# A nanobody against a SpoIIAA-like protein from Halovenus

The target, a SpoIIAA-like protein from Halovenus: MSLDELPFEITHKIKHGVLVADDTEWDGDTEYAEIMEEDWTTKARQSNVKGAVTIFGDKIDLGKETQNHFAEYWGPKADKAGIDRLAFVSDGIKARAVGANIDTAETTVEIFNDVDEAIEWARPE

The starting nanobody: QVQLVESGGRLVQTGGSLRLSCAASGDTFSNYDMGWFRQAPGKEREFVAAISSNGDETYYADSVAGRFTISRDNAKNTVALQMNSLKPEDTAIYYCAAELSTSSTFRWQYWGQGTQVTVSS

Structure prediction before any mutation:
């Protein structure tokens, strides 16, 4: 499955050992989450990738299904992929809702309101 | 250190209304974003609503939008959740949470003990 099949634009790019997921056009509808997660997981498993940043925009809607999806899948997938640091980027009060239920065993999770700060925090060194 | 104490949870009928309150102490309340979460038995804790430290921004989970209203009173150090048109699926323990608004990271550090809301058919 390919990101090109989504009805919105998503990019997953590796920059300096950090997997940067620009999900700013995603509205939180879990119908497409599996496509996004499959591409993300494939890239996150690369041996030079130890950090990840996921960026949300104004379109995300935190319905119950979306909240449950974050809790069940995103933390565990980062652990399984060997990600040391996982950052979420959102601004305003919405940021408080995005990361609330993400729980991990080994991955450190933080929420930021600035993309450059999140990337710097997530970099391996 | 911030302490949070919720109150107002009780048994109500479907279609009813209920107001929860959370009293905050131990630091300057107006420096904190505030939120409400809920957890039903056997389910993950779920975001309900949040309000910025000055009260200018609110955000609601889709499942409660249009039915619930978060508000705060910085003079009284309280945050409230007005719940209207209650449904059985709103049955849960409701938690108040706080996080410093000026932090560059957005986490919920402080939590209350919860208050039980039960919506009967």

The site centers on a target helix carrying I93, K94, R96 and A97. On one side lies the strand from V109 to F112, which meets the nanobody's CDR3. On the other is the loop around target L62, which meets CDR2 and the framework. Numbering is sequential along each chain and follows no antibody scheme.

All structures and outcomes here are computed rather than measured. Each candidate is compared with the working design, the best one so far.

## CDR1 and CDR2 along the helix

The first candidate changes D to L at position 33 in CDR1, where the aspartate rests against target I93 and forms a salt bridge with R96. From what the model says, this likely diminishes binding, so D33 stays. The variant cannot be placed reliably, but losing the arginine's charge partner is a plausible cause.

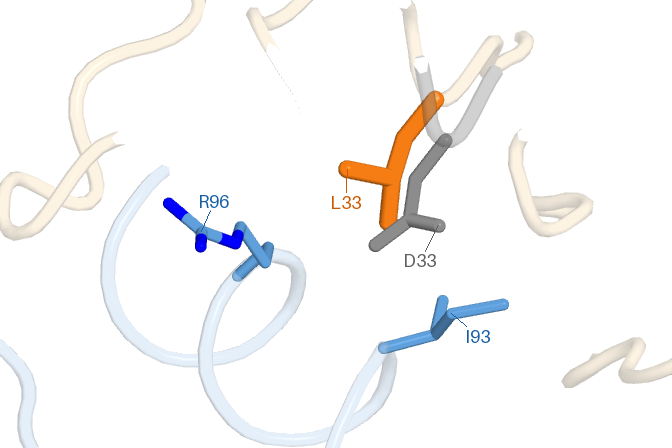
D to L at position 33 beside target I93 and R96, with the old side chain gray, the new one orange and target residues blue. The close-ups each come from a single predicted structure, whose polar contacts are dashed; the text follows the consensus of the predictions, so the two can differ.

Next is Y to V at position 59 in CDR2. The tyrosine hydrogen-bonds to the backbone of target I60 and L62 and lies against L62, K94 and A97. Predicted engagement of the target is about unchanged, and the working design keeps Y59. Valine touches target I93 instead, which suggests that the tyrosine's hydrogen bonds are dispensable or that the new packing offsets them.

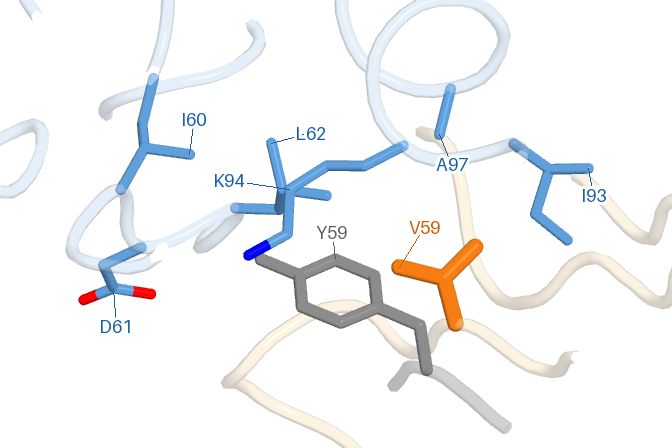
Y to V at position 59, with target I60, L62, I93, K94 and A97.

Y to G at position 59 replaces the same tyrosine, which spans the target's loop and helix. I'd call this a predicted loser for binding, and it is dropped. No dependable pose emerges. Since valine is tolerated, the position probably needs some side chain, either for packing or to steady the backbone.

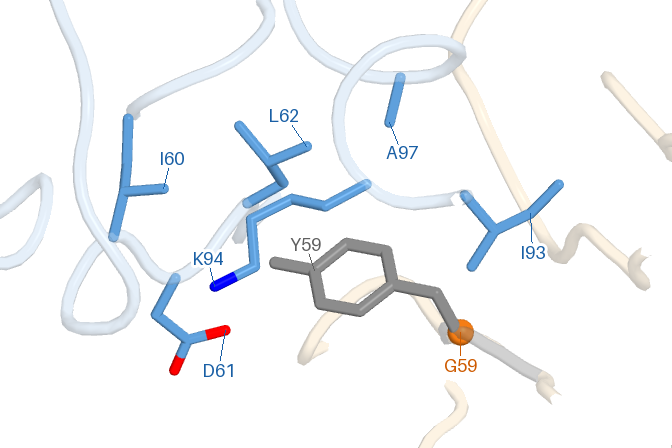
Y to G at position 59, laid onto the earlier design's pose near target L62, I93, K94 and A97.

## CDR3 between helix and strand

The next candidate changes E to G at position 99 in CDR3, where the glutamate leans on target R96. The model says this likely enhances binding, and G99 enters the working design. The glycine's backbone hydrogen-bonds to R96. Binder T105 trades its backbone bond to R96 for a hydrogen bond to target E110, while binder F106 gains a backbone bond to R96 and contact with target F112. I suspect that room for the loop to settle matters more here than an opposite charge.

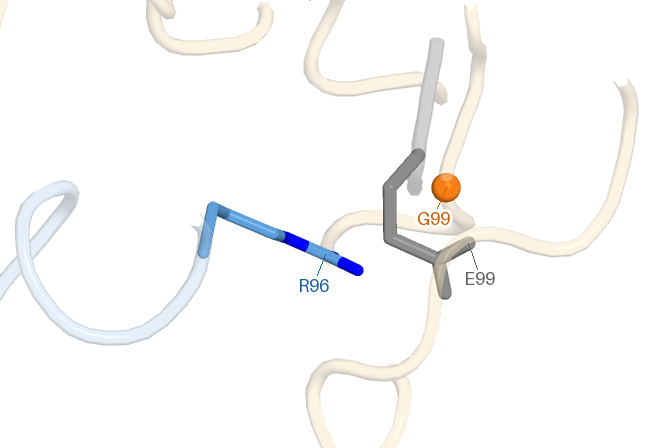
E to G at position 99, beside target R96.

Now take F to L at position 106. The phenylalanine contacts target A95, R96, I111, F112 and N113, and its backbone hydrogen-bonds to R96 and to the backbone of I111. Predicted engagement intensifies greatly, so L106 is carried forward with G99. Leucine keeps those bonds and all the packing except that with A95. The contacts don't explain so large a gain, though a smaller hydrophobic side chain may fit with less strain.

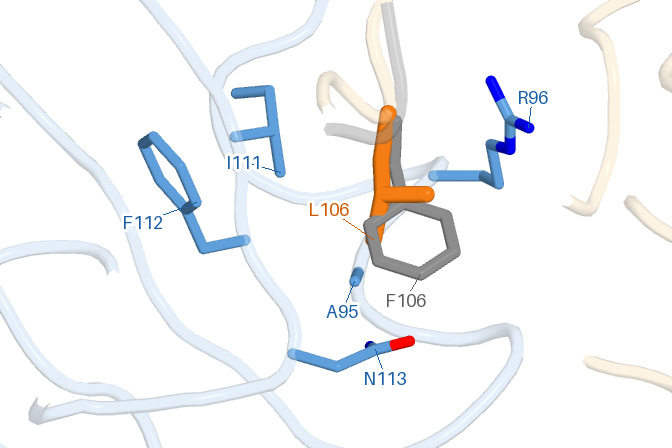
F to L at position 106, among target A95, R96, I111, F112 and N113.

L to E at position 106 puts a charge where leucine meets target R96 and I111 through N113. I'd call it a heavy loser in the prediction, and L106 stays. Glutamate preserves the backbone bonds and even forms a salt bridge with R96, while binder E57 picks up target G92. The cost of stripping water from a carboxylate beside I111 and F112 probably outweighs that pairing.

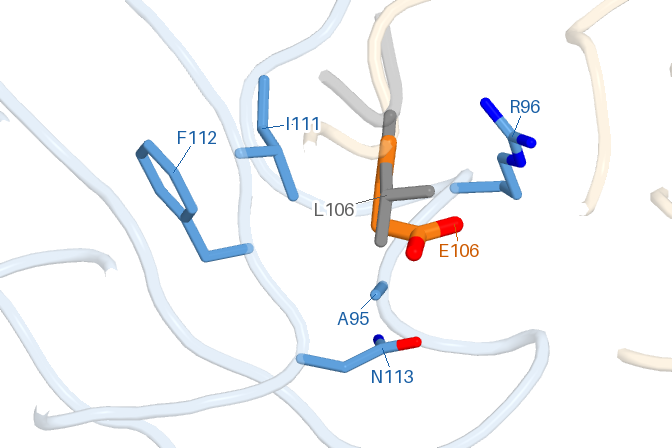
L to E at position 106, among target A95, R96, I111, F112 and N113.

Another candidate combines G to D at position 99 with L to F at position 106. Both old residues bond to target R96 through their backbones, and the leucine also lies along the strand. According to the model, the pair likely diminishes binding sharply, and neither change is kept. D99 forms a salt bridge with R96, F106 sits among a different set of target residues including F88, I102 and V109, and binder E57 loses target I93. Undoing the leucine's earlier gain could account for the loss, so the aspartate's share is unclear.

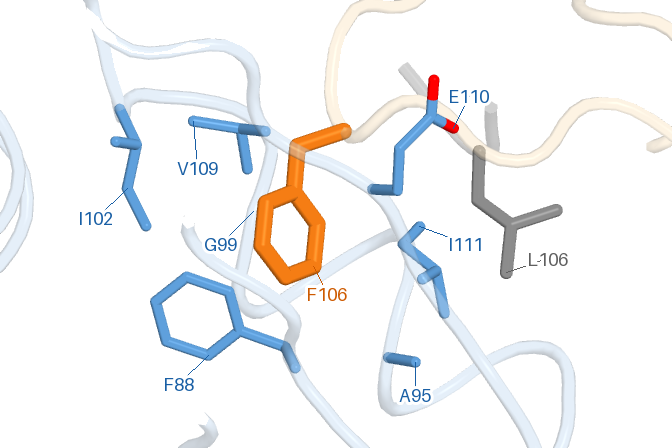
L to F at position 106, with the old binder laid onto the new pose near target F88, A95, I102, V109 and I111.

L to I at position 106 comes with R to N at position 107. The leucine pairs with the backbone of target I111. The arginine lies across target V109, E110 and I111, bonding to the V109 backbone and, through its own backbone, to R96. Computed engagement wanes steeply, leaving the working design as it is. I106 keeps the I111 pairing but loses N113 and the bond to R96, while N107 retains only its backbone bond to R96. Thinner coverage of the strand is a likely reason, though neither change is tested alone.

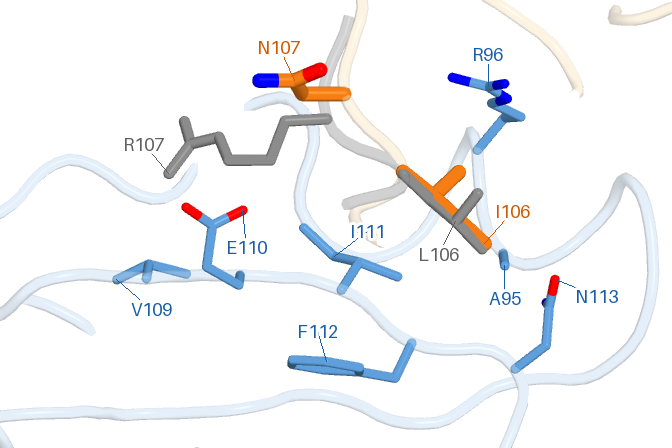
L to I at position 106 and R to N at position 107, with target R96 and V109 through N113.

Then comes Y to Q at position 59 with L to Y at position 106. In the working design, Y59 touches target L62, K94 and A97, and L106 sits between R96 and the strand. I'd expect this pair to be a big loser for binding, and it is set aside. The model finds no convincing placement. A ring at 106 may be too bulky, as phenylalanine suggests, but the glutamine could contribute too.

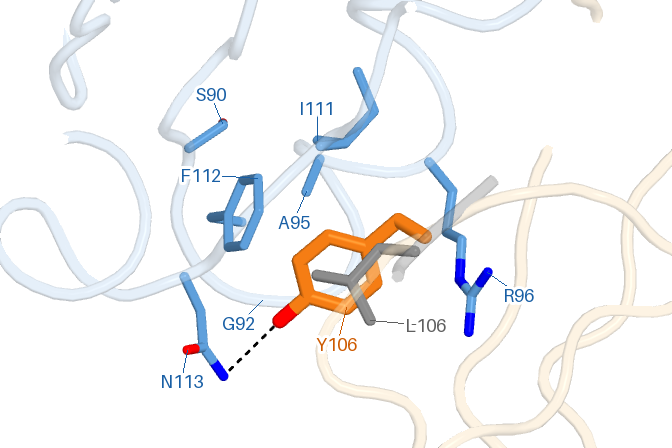
L to Y at position 106, near target A95, R96, I111, F112 and N113.

L to Y at position 106 also appears with R to W at position 107, replacing the residues that cover target V109 through N113. From what the model says, binding likely falls a long way, so L106 and R107 remain. With no trustworthy pose to inspect, I can only guess that adjacent large rings crowd the strand.

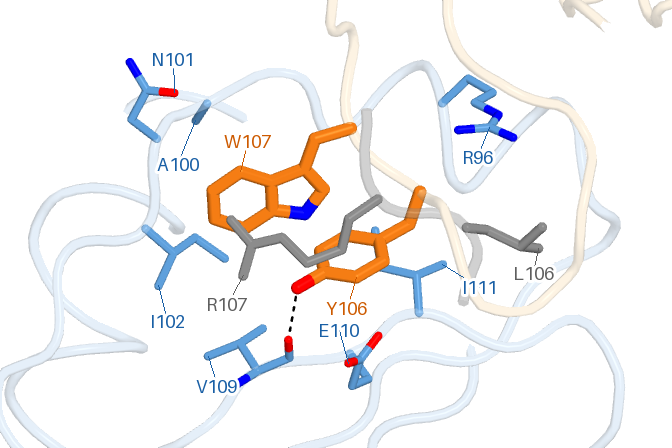
L to Y at position 106 and R to W at position 107, near target R96, A100, V109, E110 and I111.

## The CDRs around target I93, R96 and E110

E to I at position 57 alters a CDR2 glutamate that touches target I93 and hydrogen-bonds to its backbone. Modelled engagement wanes greatly, and E57 is retained. Isoleucine still touches I93, but its side chain cannot make the hydrogen bond, which suggests that the polar anchor is what counts here.

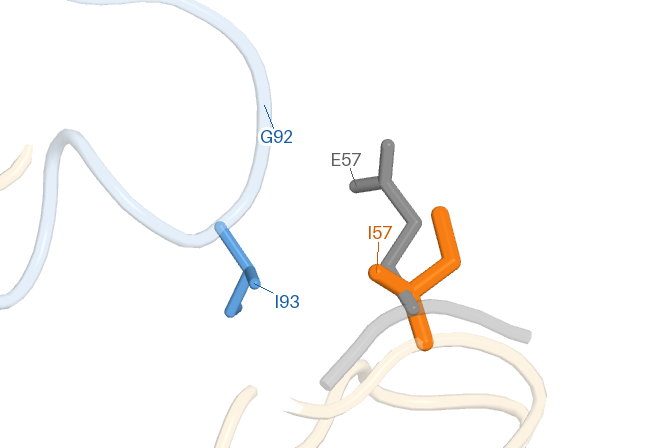
E to I at position 57, beside target G92 and I93.

The next candidate pairs N to S at position 54 with T to R at position 105. The asparagine has no consistent target contact, while the threonine touches and hydrogen-bonds to target E110. I'd call the pair a predicted winner for binding, and both changes join the working design. S54 also lacks a steady contact, whereas R105 lies against target E110 and F112. Binder S104 gains a hydrogen bond to target E117, and the L106 backbone gains one to E110. The new contacts cluster around the arginine, but that does not prove it alone is responsible.

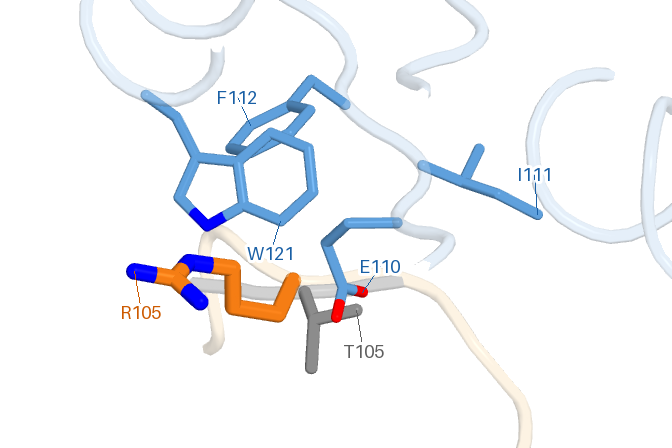
T to R at position 105, with target E110, I111, F112 and W121.

G to E at position 99 restores the starting residue where the glycine backbone bonds to target R96. The model indicates that this likely diminishes binding severely, so G99 stays. The variant has no reliable pose. My reading is that the remodelled CDR3 has little room for a side chain here.

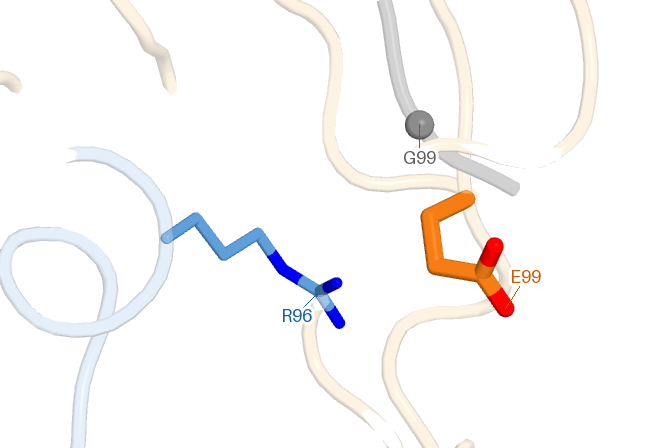
G to E at position 99, beside target R96.

T to I at position 58 changes a CDR2 residue that only grazes target I93. Predicted engagement holds about level, and T58 is kept. Isoleucine makes similarly glancing contact, so this side chain probably contributes little to the interface.

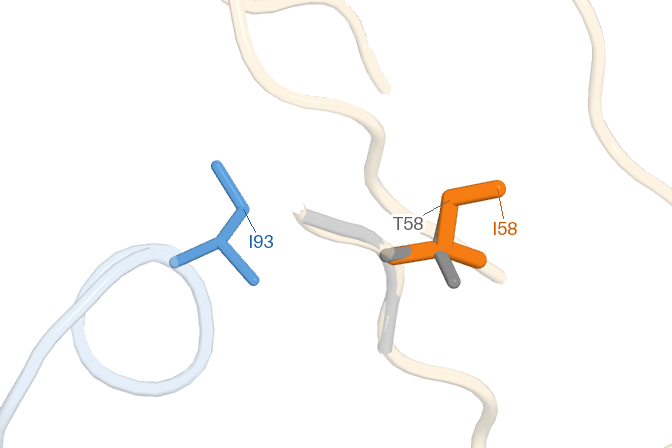
T to I at position 58, near target I93.

D to P at position 33 comes with G to F at position 99. The aspartate contacts target I93 and forms a salt bridge with R96, which the glycine backbone also engages. I'd call this a major loser for predicted binding, and it is not adopted. P33 keeps the packing without the salt bridge, and F99 presses on target R96, A100 and I111 without the backbone bond. The nanobody shifts, and its framework residues F37 and R45 lose target A100 and N101, respectively. Lost charge pairing and added bulk may both be at work.

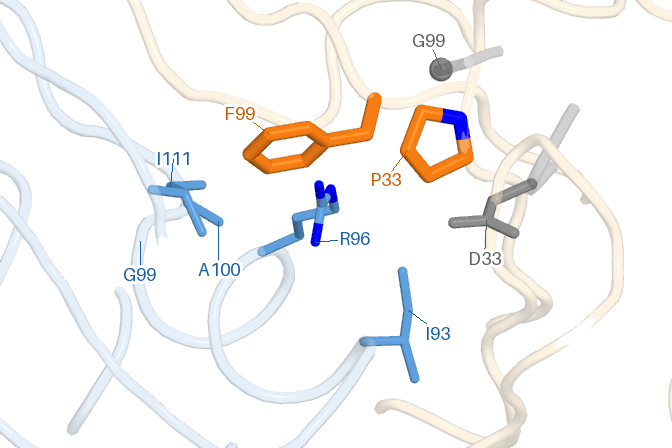
D to P at position 33 and G to F at position 99, with target I93, R96, A100 and I111.

## The interface as a whole

The best design overall: QVQLVESGGRLVQTGGSLRLSCAASGDTFSNYDMGWFRQAPGKEREFVAAISSSGDETYYADSVAGRFTISRDNAKNTVALQMNSLKPEDTAIYYCAAGLSTSSRLRWQYWGQGTQVTVSS

It carries N to S at position 54, E to G at position 99, T to R at position 105 and F to L at position 106. It is predicted to bind far better than the starting nanobody, and its interface is modelled with confidence.

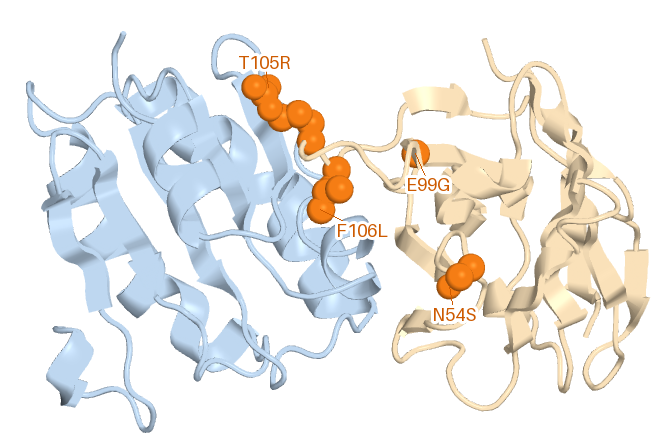
The whole final complex, with the target pale blue, the binder pale orange and side chains that differ from the start as orange spheres.

The predictions favor a binder that surrounds target R96, with a salt bridge from D33 and backbone hydrogen bonds from CDR3. They prefer glycine at binder position 99 and leucine at 106, with R107 lying along the target strand. Arginine at 105 is favored too, at least alongside serine at 54. In CDR2, they favor a hydrogen-bonding glutamate at 57 and a side chain that can pack at 59, while 58 accepts threonine or isoleucine.

They argue against leucine at 33, isoleucine at 57, glycine at 59 and an aromatic ring at 106. They also disfavor glutamate at 99 or 106, even though target R96 is within reach of both.